Side-chain chemistry of a minibinder for a bacterial peroxiredoxin

This site on a bacterial thioredoxin-dependent peroxiredoxin poses a problem of mixed chemistry. Lysines and arginines lie among tyrosines, methionines and small polar residues, so a binder has to cover nonpolar surface while compensating any charged group that it takes out of water.

Target sequence: MTFLLPLFDIIQTDGAMIQIGDRIPEILGIDQDGNEVKRDDYRGRKIALYFYPKDNTSGCTAQACSLRDSHSTLRAAGYEIIGVSRDSAKSHRNFREKYELPFPLIVDEEVRLNELFGVWVEKSMYGRKYMGTERTTFLTDKEGVVTRIIRGKEVKTKDHADQILNG

The starting design, a helical minibinder of 72 residues: GREEVERDLEEAFEYLVEKFEFPKDENVEENMKKVIKKLKKEFGKKYPGVKKELSKTFDFMFEFILEMRENQ

The two are predicted to dock like this:
Amino acid sequence: MTFLLPLFDIIQTDGAMIQIGDRIPEILGIDQDGNEVKRDDYRGRKIALYFYPKDNTSGCTAQACSLRDSHSTLRAAGYEIIGVSRDSAKSHRNFREKYELPFPLIVDEEVRLNELFGVWVEKSMYGRKYMGTERTTFLTDKEGVVTRIIRGKEVKTKDHADQILNG
Amino acid sequence: GREEVERDLEEAFEYLVEKFEFPKDENVEENMKKVIKKLKKEFGKKYPGVKKELSKTFDFMFEFILEMRENQ
């Protein structure tokens, strides 16, 4: 009996991670300037909420620049862009200034969003292991309900805006 | 073949980790970028048929090591 109860509770919490059909949380987090980013501030707009490992790395820069370069096209298609990484607010401000990124970057130092969205994963290369962010983009409808997830190796960093638009 | 490329990649990865995992100076990112650029050039010459794949692998190594440093 006791063993089944803990297992049953674990199974119920498996549904807590954001999946297709779930609504993103009302409070997404705090951006690079200390401003609260809320789902309902984007009502009537689709959201592309993208998680990336680390500011100023080659892949993350290519991804951000793809979204920047097609920002007007993405907005015309109804999308608002929000980035998320564990980097500090200072790092995000520097990253945004250096590459002239026109969208907010959420500071997730405590991994709250990473865990809620199920993108906080063990990474391994040649026997070295650590917990980190799996590059993933969640696309929502106009009410903040997730309609598409582009996960891990499926993400095309250089062509990410096209990847979003052509889905 | 593939085993030789993988062995060379593992050696390059361990070199990057040994050199860049722990130093605390503010120039680690730029210094690692310079080493990565040099490694891409050397591997591209040795294995020209997989140059693009190798370049992507080194970009993953760069990102991996920087994130690993911050998440330890």
């Amino acid at each position: 009996m006791t063993f089944l109860l803990p297992l049953f509770d674990i199974i119920q919490t498996d549904g807590a991670m954001i999946q297709i059909g779930d609504r993103i949380p009302e409070i997404l987090g705090i951006d690079q300037d200390g401003n609260e980013v809320k789902r309902d501030d984007y009502r009537g707009r689709k959201i592309a909420l993208y998680f990336y490992p680390k500011d100023n790395t080659s892949g993350c820069t290519a991804q951000a620049c793809s979204l920047r370069d097609s920002h007007s096209t993405l907005r015309a298609a109804g999308y608002e862009i929000i980035g998320v990484s564990r980097d500090s607010a200072k790092s995000h401000r520097n990253f945004r200034e250096k590459y002239e990124l026109p969208f907010p970057l959420i500071v997730d130092e405590e991994v709250r969003l990473n865990e809620l969205f199920g993108v906080w994963v063990e990474k391994s290369m040649y026997g070295r292991k650590y917990m980190g962010t799996e590059r993933t983009t969640f696309l929502t409808d106009k009410e903040g309900v997730v309609t598409r997830i582009i996960r891990g190796k499926e993400v095309k960093t250089k062509d990410h805006a096209d990847q979003i638009l052509n889905g | 073949g593939r085993e030789e490329v993988e062995r060379d990649l593992e050696e390059a990865f361990e070199y990057l980790v040994e050199k860049f995992e722990f130093p605390k100076d503010e120039n680690v990112e730029e210094n690692m970028k310079k080493v990565i650029k040099k490694l891409k050039k050397e591997f591209g010459k040795k294995y020209p048929g997989v140059k693009k794949e190798l370049s992507k692998t080194f970009d993953f190594m760069f990102e991996f090591i920087l994130e690993m440093r911050e998440n330890q």

All structures and effects on binding described here were computed, not measured. Each mutant was made from the best design so far, called the template, and compared with it.

1. The double mutant p.Val17Tyr/p.Met68Phe was predicted to be strongly deleterious. Neither Val17 in the binder's first helix nor Met68 in its third had made steady contact with the target. Tyr17 now lay against target Lys54, Phe68 found no partner, and the binder shifted, bringing its Glu14 against target Lys123 and Tyr130. The added bulk may have disturbed the original fit, though neither ring could be singled out. The starting design remained the template.

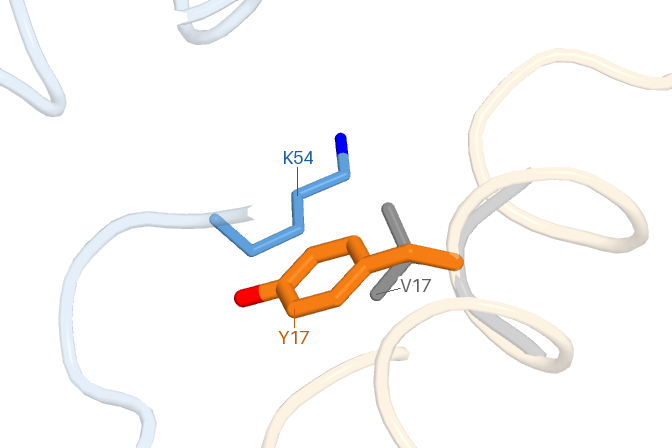
The p.Val17Tyr site, with the old binder laid onto the new pose, the old side chain in gray, the new in orange and target Lys54 in blue. Only one of the repeated predictions is pictured each time, with dashes for its possible hydrogen bonds; some don't hold up in repeat predictions, and the text doesn't count them.

2. In helix 3, p.Phe60Asp was predicted to be beneficial and became the template. The phenylalanine had no stable target contact, and the aspartate only grazed target Met125. Nearby, binder Glu63 gained a hydrogen bond to target Thr57. A polar group may have suited this peripheral position better than a purely hydrophobic ring, but the direct contacts explained little.

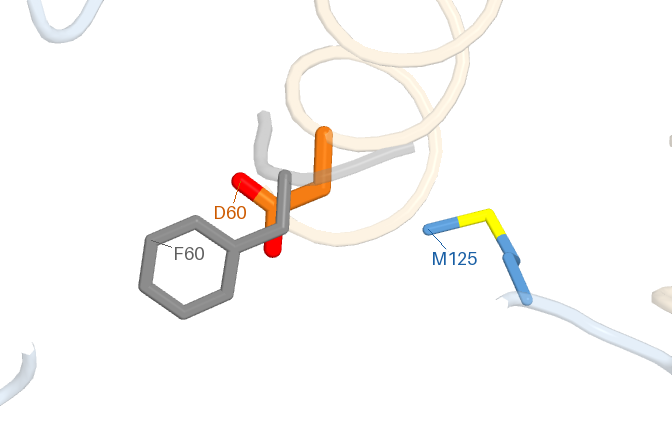
The p.Phe60Asp mutation beside target Met125.

3. Combining p.Val17Glu/p.Glu63Met had a strongly deleterious predicted effect, and the pair was dropped. Binder Val17 rested against target Arg128 in this template, and Glu17 added a salt bridge to it, while binder Glu21 lost its own. In helix 3, Glu63 had lain against target Pro53 and Thr57, hydrogen-bonded to Thr57 and paired with target Arg135. Methionine kept the packing but made neither polar interaction. Leaving Arg135 without its countercharge was a plausible cause, although the two mutations were not separated.

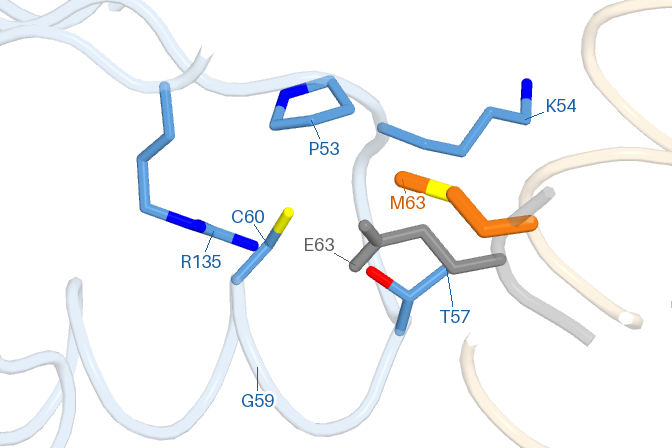
The p.Glu63Met mutation among target Pro53, Lys54, Thr57 and Arg135.

4. The prediction for p.Met61Trp, in helix 3, was deleterious, so methionine stayed. It had been in contact with target Met125, and the larger indole reached target Tyr126 as well. However, binder Glu6 lost its hydrogen bond to Tyr126, and binder Glu70 came away from target Lys54. The ring seemed to gain its extra contact at the expense of the fit elsewhere.

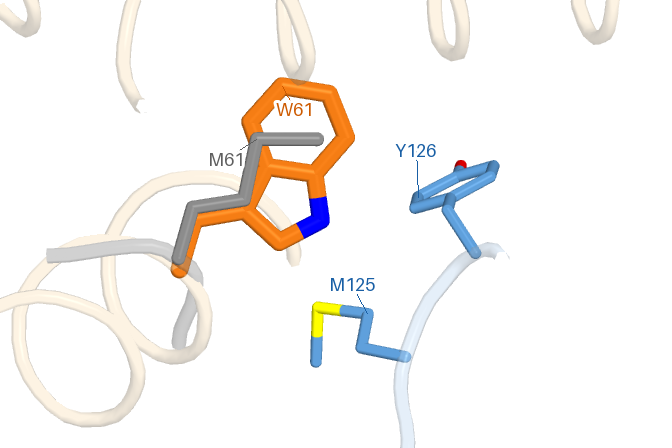
The p.Met61Trp mutation with target Met125 and Tyr126.

5. Mutant p.Glu10Lys/p.Leu66Ala was predicted to be beneficial, and both mutations were carried forward. Each position kept its partner: residue 10 in helix 1 lay against target Tyr126, and residue 66 in helix 3 against target Lys54. Binder Glu29 gained a salt bridge to Lys54, and binder Met68 settled against target Arg128. The smaller alanine may have given Lys54 room to reach Glu29, but this comparison alone could not divide the credit.

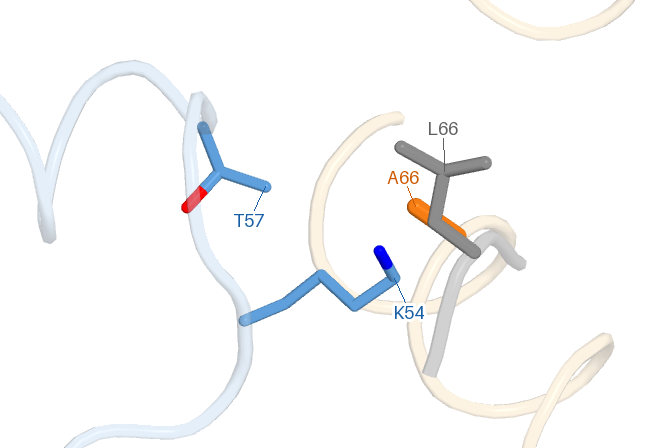
The p.Leu66Ala mutation next to target Lys54 and Thr57.

6. Near the end of helix 3, p.Glu70Leu came out as beneficial in the prediction and joined the template. Glutamate had touched target Lys54 without forming a salt bridge, whereas leucine contacted both Lys54 and target Arg86. Lysine and arginine carry their charges on long hydrocarbon stems, and a medium-sized aliphatic side chain probably fitted well against these.

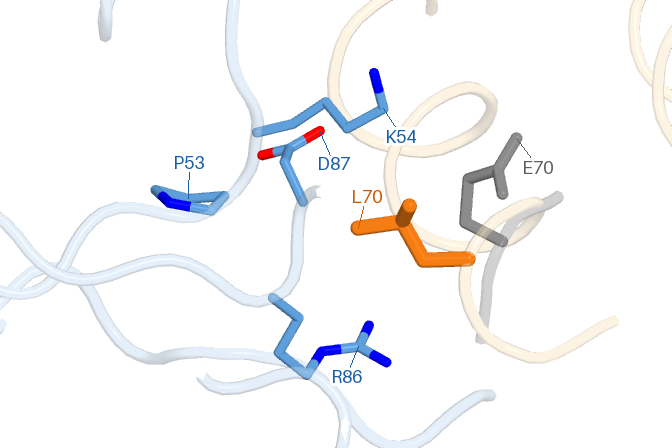
The p.Glu70Leu mutation with target Pro53, Lys54, Arg86 and Asp87.

7. For p.Phe13Gln/p.Leu70Lys, the predicted effect was strongly deleterious, and the template stood. Phe13 in helix 1 had covered target Met125, Tyr126 and Arg128, of which glutamine retained only Tyr126. Lys70 gave up the leucine's packing and hydrogen-bonded to the backbone of target Arg86, placing two positive charges close together. The binder moved, and its Glu6 and Glu21 lost their polar links to the target. Lost nonpolar contact and charge repulsion could each have contributed.

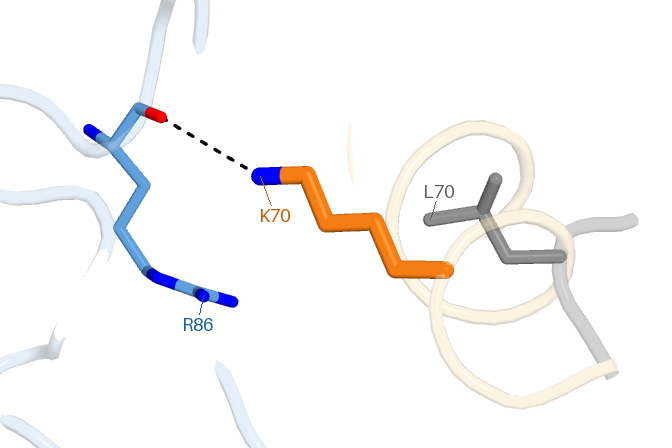
The p.Leu70Lys mutation near target Arg86, with the old binder superposed on the new pose.

8. Introducing p.Glu63Pro was predicted to be strongly deleterious, and glutamate was kept. The mutant could not be placed reliably on the target, so no new contacts could be read. Proline has no carboxylate to offer target Thr57 and Arg135, and because it lacks a backbone amide hydrogen it may also have distorted helix 3.

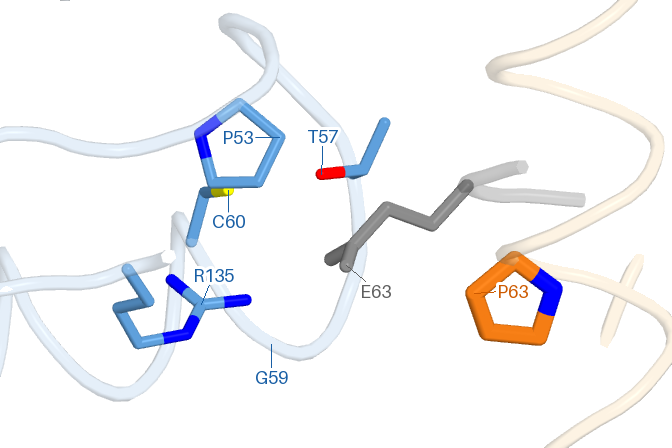
The p.Glu63Pro site with target Pro53, Thr57 and Arg135.

9. The mutation p.Asp60Tyr was predicted to be roughly neutral, leaving Asp60 in the template. Tyrosine made fuller contact with target Met125, while the hydrogen bond from binder Glu63 to target Thr57 disappeared. Neither that bond nor a negative charge at binder position 60 therefore seemed essential. Aspartate and tyrosine both have a polar group that the original phenylalanine lacked, which might explain their similar standing.

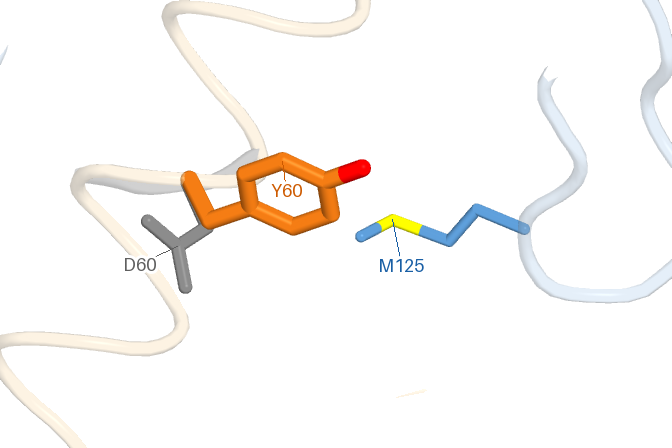
The p.Asp60Tyr mutation alongside target Met125.

10. With p.Glu63Leu, the prediction was strongly deleterious, and the mutant was set aside. Leucine still lay against target Pro53 and Thr57 but could neither hydrogen-bond to the threonine nor pair with target Arg135. Binder Glu21 and Glu29 also lost their salt bridges, although Glu14 picked one up with target Arg128. As a single mutation to a helix-friendly residue, this argued that packing at position 63 was insufficient without the polar end.

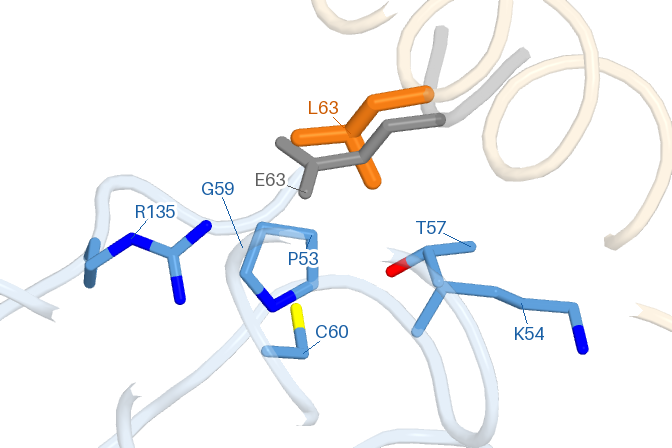
The p.Glu63Leu mutation amid target Pro53, Lys54, Thr57 and Arg135.

11. Shortening a helix 3 side chain through p.Glu67Asp was predicted to be deleterious, so Glu67 remained. Glutamate had contacted target Pro53, Tyr130 and Gly132, paired with Lys123, and hydrogen-bonded to Tyr130 and the Thr133 backbone. Aspartate kept much of this and added a salt bridge to target Arg86, but no longer reached Gly132 or Thr133. The backbone of binder Phe64 also lost its hydrogen bond to Tyr130. A charge held closer to the helix may have fitted awkwardly, though the contacts did not settle the cause.

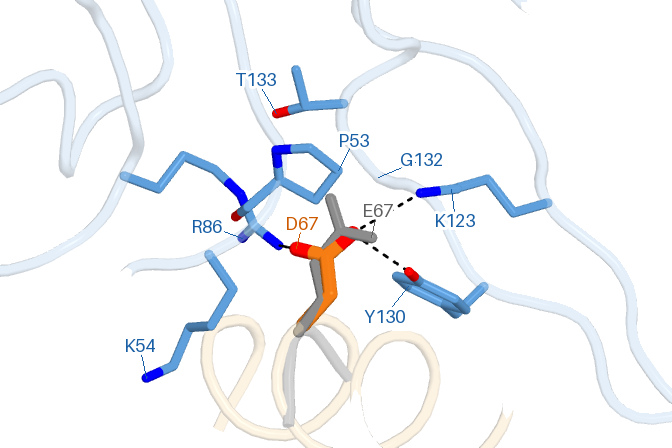
The p.Glu67Asp mutation with target Arg86, Lys123, Tyr130, Gly132 and Thr133.

12. The pair p.Glu63Gln/p.Ala66Leu was deleterious by prediction and was not kept. Gln63 preserved the packing against target Pro53 and Thr57, but lost the hydrogen bond to Thr57 and offered target Arg135 a hydrogen bond in place of a salt bridge. Leu66 touched target Lys54, as alanine had, while binder Lys33 and Phe64 lost hydrogen bonds to the target. The missing charge, the restored bulk or both could have been responsible.

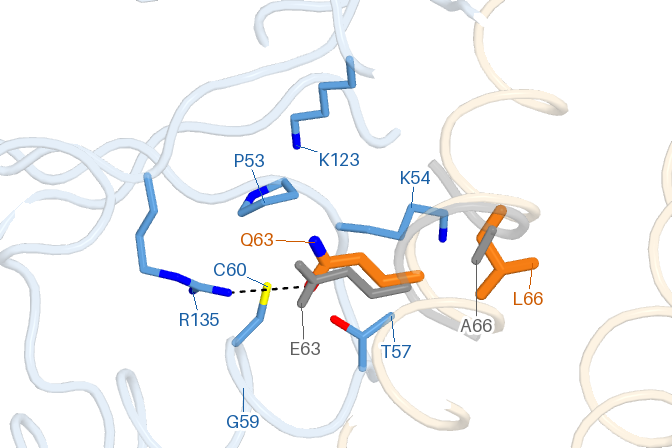
The p.Glu63Gln/p.Ala66Leu mutations with target Pro53, Lys54, Thr57, Lys123 and Arg135.

13. In helix 2, p.Leu39Phe was predicted to be strongly deleterious, and leucine was retained. Neither side chain made steady contact with the target, yet the interface changed. Binder Glu21 and Glu29 lost their salt bridges to target Arg128 and Lys54, binder Lys33 let go of the target's Asn56 backbone, and binder Glu14 and Val17 moved onto Arg128. The larger ring may have altered how the binder's helices packed together, displacing the residues they presented.

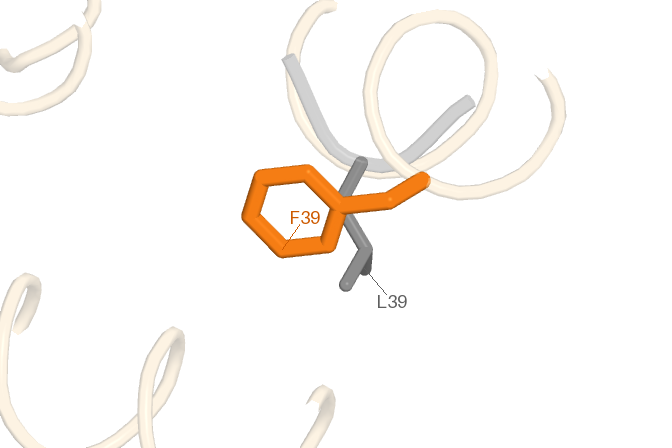
The p.Leu39Phe site, with the old binder laid onto the new pose and no target residue near enough to draw.

14. The reversion p.Lys10Glu had an essentially neutral predicted effect, so the template kept Lys10. Both side chains rested against target Tyr126, presumably through their methylene groups, and the sign of the charge mattered little. This pointed to p.Leu66Ala as the likely source of the gain in mutant 5.

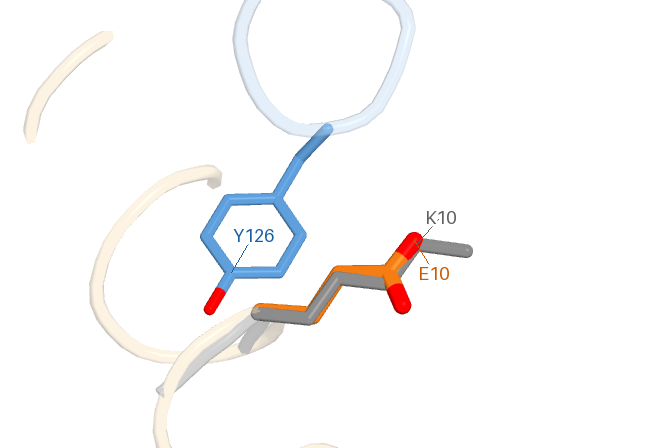
The p.Lys10Glu mutation beside target Tyr126.

15. A deleterious effect was predicted for p.Leu70Trp, which was not adopted. Tryptophan kept the leucine's contacts with target Lys54 and Arg86 and extended to Asp87, while the backbone of binder Phe64 lost its hydrogen bond to target Tyr130. The indole may have been too large for this end of helix 3 to sit as before.

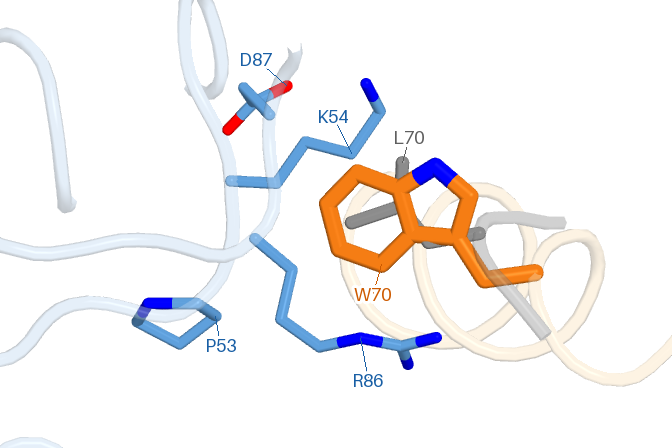
The p.Leu70Trp mutation among target Pro53, Lys54, Arg86 and Asp87.

16. Mutant p.Glu67Ser was predicted to be about neutral, and the template was unchanged. Serine touched only target Tyr130, giving up the salt bridge to target Lys123 and the glutamate's hydrogen bonds. The backbone of binder Leu70 gained a hydrogen bond to target Arg86, while binder Glu63 and Phe64 lost theirs to target Thr57 and Tyr130. The contacts did not explain why so much could go at so little cost. The glutamate's interactions may have only just repaid its removal from water, and loss of the Phe64 bond alone seemed unlikely to explain mutants 11, 12 and 15.

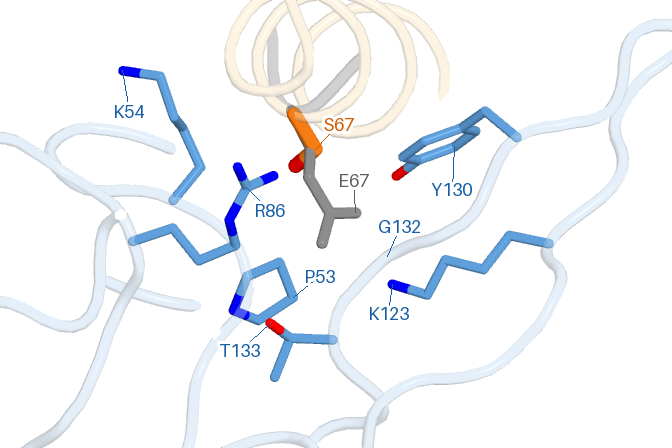
The p.Glu67Ser mutation with target Arg86, Lys123, Tyr130, Gly132 and Thr133.

The best design overall was mutant 6, which carried p.Glu10Lys/p.Phe60Asp/p.Leu66Ala/p.Glu70Leu relative to the start. Together these mutations were predicted to be strongly beneficial, and the interface was modelled with confidence.

Final sequence: GREEVERDLKEAFEYLVEKFEFPKDENVEENMKKVIKKLKKEFGKKYPGVKKELSKTFDDMFEFIAEMRLNQ

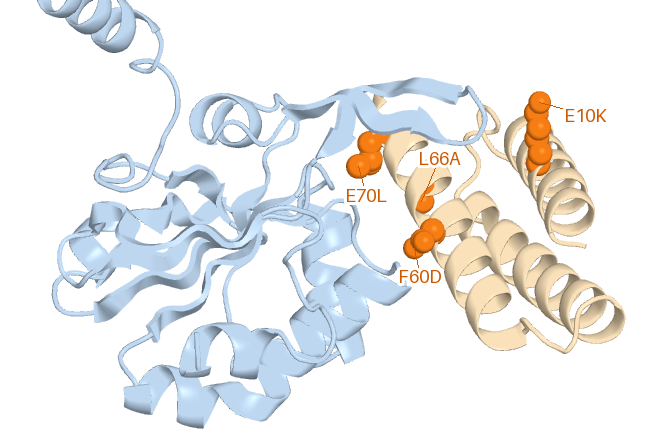
The whole final complex, with the target in pale blue, the binder in pale orange and the side chains that differ from the start as orange spheres.

The predictions favored a binder that laid helix 3 across the site, with glutamate at position 63 pairing with target Arg135. Every mutant that replaced this glutamate fared worse. Around it, binder Phe62 rested on target Thr57, while binder Phe13, Met61, Phe64 and Met68 covered the target segment from Lys123 to Tyr130, and binder Glu21 and Glu29 paired with target Arg128 and Lys54. Most of these supporting roles were inferred from the modelled contacts and not tested singly.

Beside target Lys54 and Arg86, the predictions favored a small residue at binder position 66 and a medium-sized aliphatic one at 70. Position 60 accepted aspartate or tyrosine, position 10 either charge, and position 67 glutamate or serine, though aspartate there carried a cost. They disfavored tryptophan at 61 or 70, phenylalanine at 39, aromatic rings at 17 and 68 together, and glutamine at 13 combined with lysine at 70.